# Shaping a nanobody against a Flavobacteriia thioesterase

The starting design is a nanobody that lays its CDR3 loop against a thioesterase superfamily protein from Flavobacteriia. All structures and binding outcomes here are computed, and none has been measured.

Target sequence: MIDTKLPVFEKKRTVTASEIDDLNHVNNVVYVQWAADVASEHWQTVGTPEMLENYGWIMLKHCIEYKKAAVLGDEILLRTQVGRATNVRYQRFIEIYNASSMDLLAKTTSDWCAIDKTGKPVKISQEIRDLFETL

Starting nanobody: QVQLVESGGGLVRPGGSLRLSCAASGSSISGYNMGWYRQAPGKQRELVARISIGGTTDYADSVKGRFTISRDNAKNAVYLQMNSLKPEDTAVYYCNAYVSLFRIWDYWGQGTQVTVSS

The predicted pose of the binder on its target:
């Protein structure tokens, strides 16, 4: 659950025609893509050049709840925040809203494993934890 | 895996234009989201433009209407057309390729210098 007393990364985007199914609603798989994209973009924003060149993340678990449909042309607000970290894993929360109505469209919880250039799990440094948990 | 090499930087007067190119090798860019970032001396690296696998673009507010990102998957290249250049556009420009679905990883070029000066 996102706690608005802590740092939250936000992104807006507009629904495009390629994202719509034949019932004129956003395809459920598209919500998963949006969630993955905003997680990547948060990392790009907070990570140092050295971190971005040498480390990344593998999704180990993704749970998504679909609340309301979105349609072509809707403005979407994505909000994301990290949760608890273990030695090599970070929890992430994402909420997806219609930006005009602030209706919740979907929400996710995911677990990500930190990896190095070879794809091996690595310890999440305190420096990385500090970057996600402070503005 | 994917290697990125930027070109097309240089010295240009205010109001001028430059076209940056990013040549990719080692992998096809068709599977990557692509972007341009810039870093001025003493400043953090900042987003300039992104273009998704599907061709959806996103621009920093400071460059909207002046810069255009495009991709040519057949030539394995990404471009940044920069028009109406201003002194504040002076920076090293970096090409970026990234994936996000199931794996988050970023690939970066070495950068090309753009200098906007009288």
């Amino acid at each position: 659950m996102i706690d608005t007393k802590l740092p939250v990364f936000e992104k807006k985007r507009t629904v495009t025609a390629s994202e719509i199914d034949d019932l004129n609603h956003v395809n459920n798989v598209v919500y998963v893509q949006w969630a993955a994209d905003v997680a990547s973009e948060h990392w790009q924003t907070v990570g140092t050049p050295e971190m971005l060149e040498n480390y990344g993340w593998i999704m180990l678990k993704h749970c998504i709840e679909y609340k309301k449909a979105a349609v072509l042309g809707d403005e979407i607000l994505l909000r994301t925040q990290v949760g608890r970290a273990t030695n090599v894993r970070y929890q992430r929360f994402i909420e997806i809203y219609n930006a005009s109505s602030m209706d919740l469209l979907a929400k996710t919880t995911s677990d990500w494993c930190a990896i190095d250039k070879t794809g091996k799990p690595v310890k999440i440094s305190q420096e990385i934890r500090d970057l996600f948990e402070t503005l | 895996q994917v290697q990125l090499v930027e070109s097309g930087g240089g010295l240009v007067r205010p109001g001028g234009s430059l076209r940056l190119s990013c040549a990719a090798s080692g992998s096809s860019i068709s599977g990557y989201n692509m972007g341009w970032y810039r870093q001025a001396p003493g400043k953090q690296r900042e987003l300039v433009a992104r273009i998704s696998i599907g061709g959806t673009t996103d621009y920093a507010d400071s460059v909207k209407g002046r810069f255009t990102i495009s991709r040519d998957n057949a030539k394995n290249a990404v471009y940044l057309q920069m028009n109406s250049l201003k002194p504040e556009d002076t920076a090293v420009y970096y090409c970026n390729a990234y994936v996000s679905l199931f794996r988050i990883w970023d690939y970066w070029g070495q950068g090309t210098q753009v200098t906007v000066s009288s």

Numbering is sequential along each chain, with no antibody scheme. In CDR3, Ile104 nestles among target Ala39, Ser40, Trp43, Trp57 and Trp112, while Trp105 covers target residues 54–56 and 115–117. The backbones of binder Phe102 and Ile104 hydrogen-bond to those of target Met59 and Trp57, on a strand. Binder Tyr37, Arg50 and Asp106 all hydrogen-bond to Gln44 on a target helix.

## CDR3 across the helix and strand

Problem: Would you expect p.Ser100Trp, p.Leu101Val, p.Phe102Ile and p.Asp106Ser, all in CDR3, to help the binder engage?

Solution: No, they are predicted to hinder it greatly. Ser100 originally hydrogen-bonds to target Gln33 and Asp37, and tryptophan may be too large for that spot. The variant cannot be placed reliably, however, so no single replacement can be blamed.

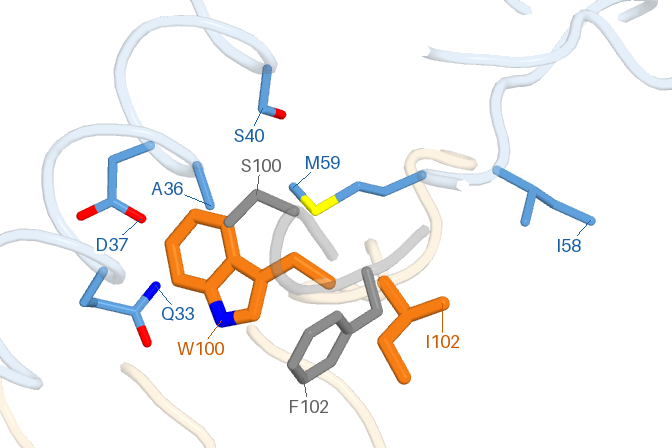
Replacements p.Ser100Trp and p.Phe102Ile near target Gln33, Asp37 and Met59, with old side chains gray, new ones orange and target residues blue. Throughout, dashed lines are the polar contacts of just the one model drawn; the description keeps to bonds found in a majority of the models.

Problem: Does combining p.Thr56Ala in CDR2 with p.Tyr98Gln, p.Ser100Gly and p.Phe102Leu enhance binding?

Solution: No, it reduces predicted binding. Glycine gives up the serine's hydrogen bonds, and Gln98 only grazes target Gln44, where tyrosine rested. Framework contacts with target Pro49 and Leu52 also disappear. Any of these losses could contribute.

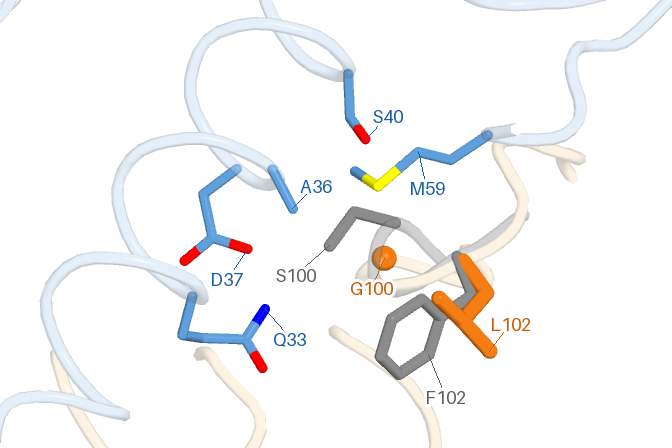
Replacements p.Phe102Leu and p.Ser100Gly beside target Gln33, Asp37 and Met59.

Problem: What's the likely effect of p.Arg103Ile?

Solution: Likely no real change in predicted binding. This CDR3 side chain trades contact with target Ile115 for target Ile58, while binder Tyr98 slips off target Gln44. The arginine's charge seems dispensable, but the starting design stays.

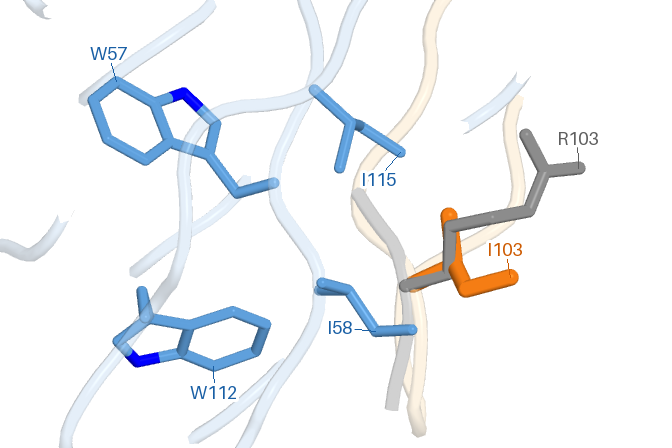
Replacement p.Arg103Ile among target Trp57, Ile58, Trp112 and Ile115.

Problem: Would you expect p.Phe102Ser, p.Arg103Ile, p.Ile104Pro and p.Asp106Asn to help?

Solution: No, modelled engagement is far poorer, with no dependable placement. Proline lacks a backbone NH, so at 104 it could break the pairing with target Trp57, though this variant does not isolate that effect.

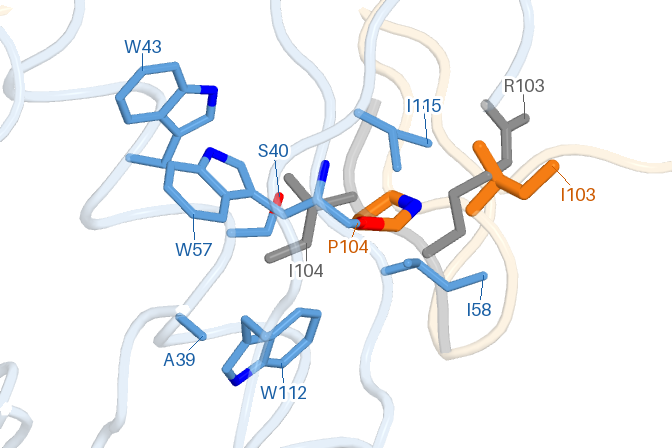
Replacements p.Ile104Pro and p.Arg103Ile near target Trp43, Trp57, Ile58 and Trp112.

## The helix face and the aromatic pocket

Problem: Does the p.Ser100Thr variant enhance binding?

Solution: Yes, it enhances predicted binding and becomes the best design so far. Threonine keeps the hydrogen bonds to target Gln33 and Ala36's neighbor Asp37, and extends packing from target Ala36 to Asp37 and Ser40. Binder Leu101 also settles against target Gln33. The extra methyl group probably fills a little space without sacrificing the hydroxyl.

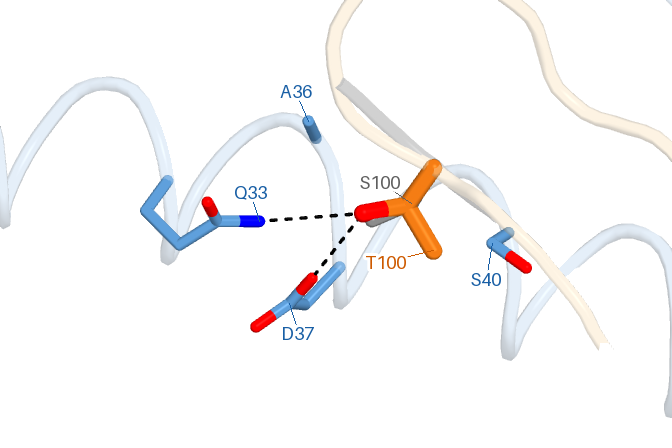
Replacement p.Ser100Thr against target Gln33, Ala36, Asp37 and Ser40.

Problem: With Thr100 carried forward, what's the likely effect of p.Ile104Gln?

Solution: A loss in binding is predicted. The backbone bond to target Trp57 survives, but packing against target Ala39 and Trp112 goes. A polar amide probably suits this largely nonpolar pocket poorly.

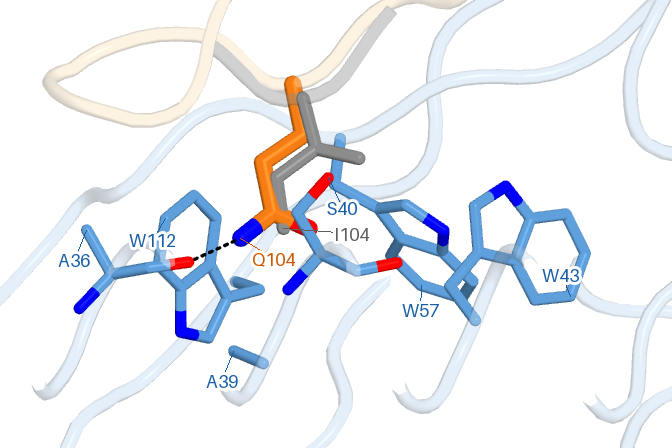
Replacement p.Ile104Gln among target Ala39, Trp43, Trp57 and Trp112.

Problem: Would you expect p.Leu101His to help the binder engage?

Solution: No, it is expected to hinder engagement severely. Leucine lies against target Val32 and Gln33, whereas the histidine variant finds no convincing fit. This patch may need a nonpolar side chain.

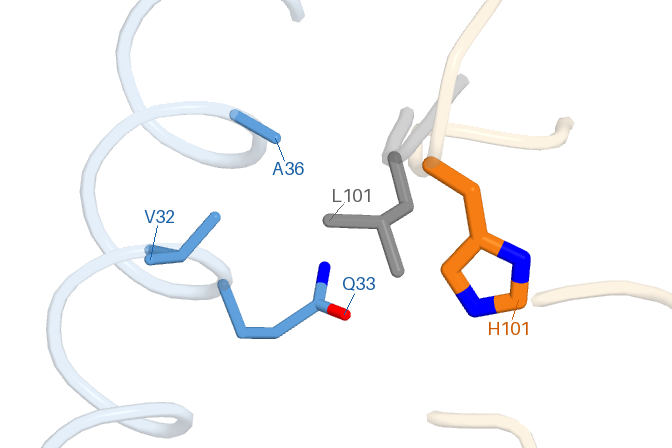
Replacement p.Leu101His beside target Val32, Gln33 and Ala36.

Problem: Does the variant with p.Tyr98Trp, p.Thr100Ile, p.Arg103Phe and p.Asp106Trp enhance binding?

Solution: No, computed binding falls sharply, and the binder's position becomes uncertain. These replacements add bulk and remove the groups at 100 and 106 that hydrogen-bond to target Gln33, Asp37 and Gln44. Either change could be responsible.

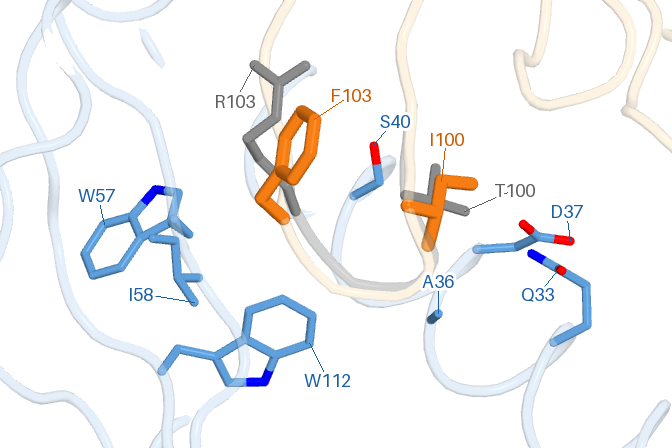
Replacements p.Thr100Ile and p.Arg103Phe near target Gln33, Asp37, Trp57 and Ile58.

## The strand edge and the approach to the helix

Problem: What's the likely effect of p.Phe102His?

Solution: Likely a loss in modelled binding, although the backbone bond to target Met59 remains. Binder Asp58 comes close to the similarly charged target Glu41, while binder Arg103 gains contact with target Ile58. These mixed changes do not clearly explain the result.

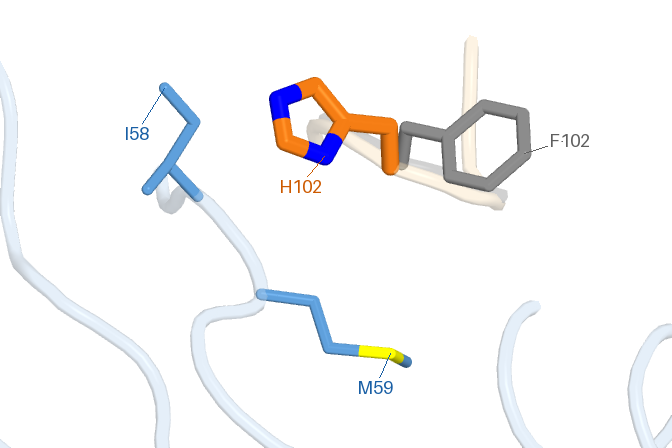
Replacement p.Phe102His next to target Ile58 and Met59.

Problem: Would you expect p.Arg50Tyr in CDR2, with p.Tyr98Leu, p.Thr100Tyr and p.Leu101Trp, to help?

Solution: No, predicted engagement is much worse, and no trustworthy arrangement emerges. The arginine that bonds to target Gln44 is gone, and large rings at 100 and 101 may crowd the helix. Their separate effects are unknown.

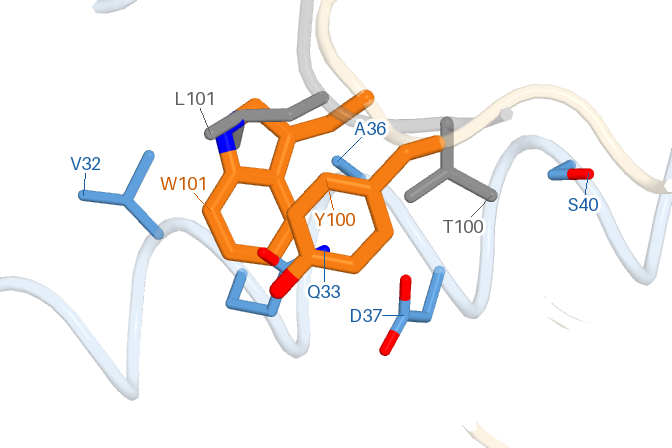
Replacements p.Thr100Tyr and p.Leu101Trp, laid onto the earlier design's pose, near target Val32, Gln33 and Asp37.

Problem: Does the p.Val99Tyr variant enhance binding?

Solution: No, it greatly reduces predicted binding. This CDR3 valine only brushes target Ser40, and tyrosine makes no lasting contact. Binder Tyr98 loses its hold on target Gln44, and binder Asp58 nears target Glu41. The contacts hardly explain so large a drop; altered loop shape is one possibility.

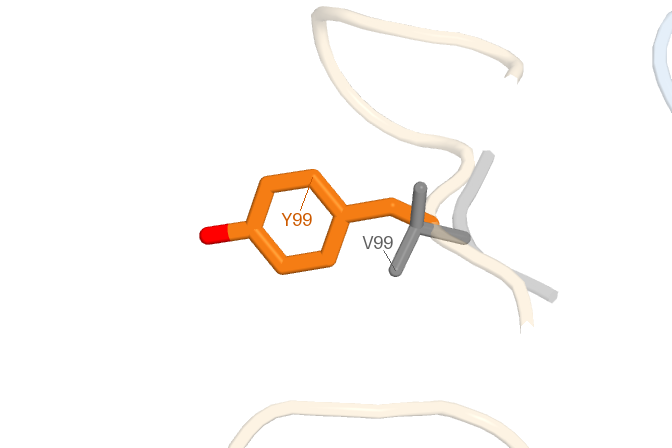
Replacement p.Val99Tyr, with no target residue close enough to draw.

## The pocket and the CDR2 flank

Problem: What's the likely effect of p.Thr56Ile, p.Arg103Ile, p.Ile104Met and p.Asp106Ser together?

Solution: A gain in binding is predicted, and all four join Thr100 in the best design so far. Met104 keeps the pocket contacts and backbone bond while also reaching target Trp43, plausibly because it is long, flexible and nonpolar. The other three new side chains touch the target only lightly.

Binder Arg50 and position 106 lose their hydrogen bonds to target Gln44, but framework Trp108 now leans on it, and framework Leu47 meets target Glu41. With so much shifting, methionine cannot take sole credit.

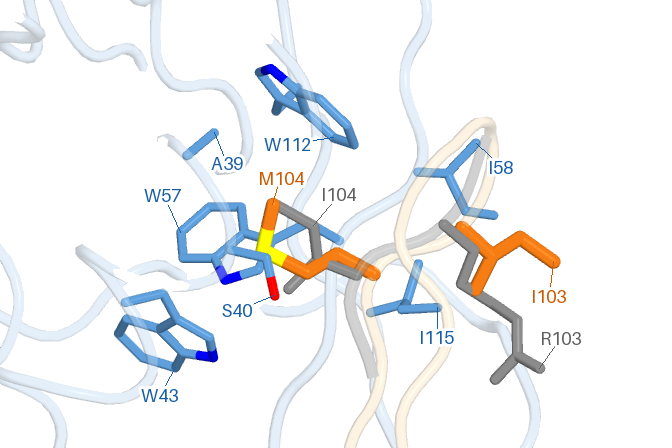
Replacements p.Ile104Met and p.Arg103Ile among target Trp43, Trp57, Ile58 and Trp112.

Problem: Would you expect p.Arg50Lys and p.Asp58Ser in CDR2, with p.Asn96His and p.Thr100Asp in CDR3, to help?

Solution: No, they are predicted to hinder engagement badly. Asp100 puts a negative charge beside target Asp37, and Ser58 forfeits a salt bridge to target Lys11. His96 touches target Gln44 without the asparagine's hydrogen bond, and framework Arg45 loses its bonds to the target backbone. A new bond from binder Ser106 to target Gln44 apparently cannot compensate.

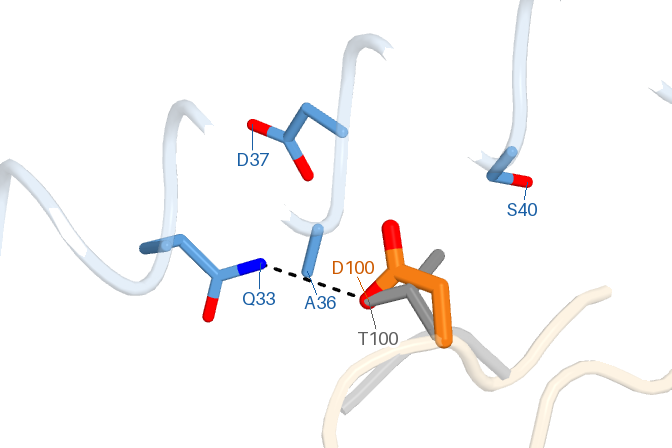
Replacement p.Thr100Asp against target Gln33, Ala36, Asp37 and Ser40.

## The backbone pairing at target Met59

Problem: Does p.Phe102Leu on its own enhance binding?

Solution: No, computed binding is essentially unaltered, so phenylalanine stays. Both residues make the backbone bond to target Met59, suggesting that the aromatic ring adds little.

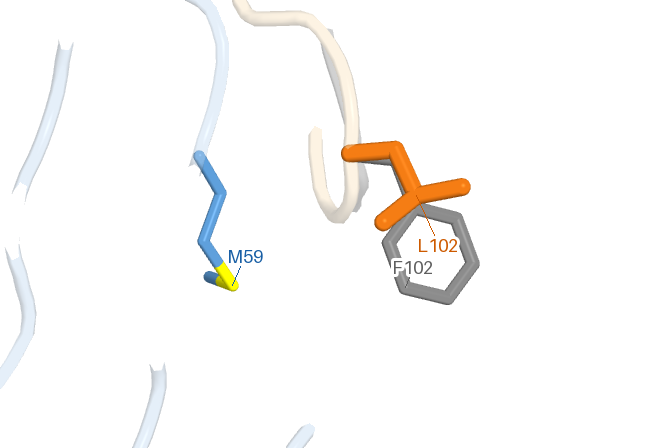
Replacement p.Phe102Leu beside target Met59.

Problem: What's the likely effect of p.Phe102Pro?

Solution: Likely a gain in predicted binding, and proline is kept. The bond to target Met59 persists, presumably through proline's carbonyl. Binder Leu101 and Ile103 now pack against target Met59 and Ile58, although Leu101 eases off target Gln33 and Thr100 off target Ser40. Proline's rigid ring may hold the loop in a shape that suits the strand.

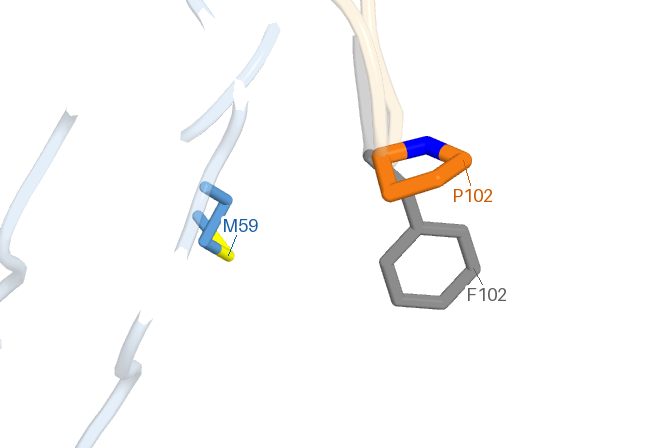
Replacement p.Phe102Pro beside target Met59.

## The whole interface

The best design overall carries p.Thr56Ile, p.Ser100Thr, p.Phe102Pro, p.Arg103Ile, p.Ile104Met and p.Asp106Ser. It is predicted to bind far better than the start, with a confidently modelled interface.

Final nanobody: QVQLVESGGGLVRPGGSLRLSCAASGSSISGYNMGWYRQAPGKQRELVARISIGGITDYADSVKGRFTISRDNAKNAVYLQMNSLKPEDTAVYYCNAYVTLPIMWSYWGQGTQVTVSS

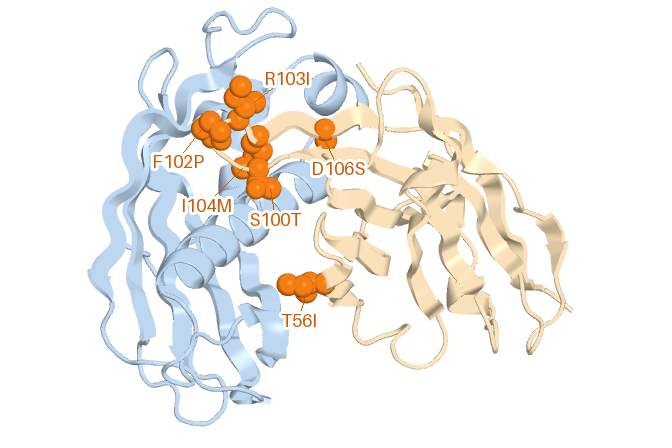
The final complex, with the target pale blue, the binder pale orange and side chains that differ from the start as orange spheres.

The predictions favor a CDR3 whose backbone pairs with target Met59 and Trp57, with proline at 102 and a nonpolar side chain such as methionine at 104 in the tryptophan-lined pocket. Along the helix they favor a small hydroxyl-bearing residue at 100, with threonine best, and leucine at 101. Position 103 accepts arginine or isoleucine.

Binder Trp105 keeps its broad contact, though it is never varied. Further support comes from binder Tyr37, Arg45, Asn96 and Trp108 around target Gln44, and from binder Asp58 pairing with target Lys11.

The predictions disfavor glutamine at 104, histidine at 101 or 102, and tyrosine at 99. Bulky residues, glycine or aspartate at 100, and proline at 104, also look worth avoiding, though that evidence comes only from combined replacements.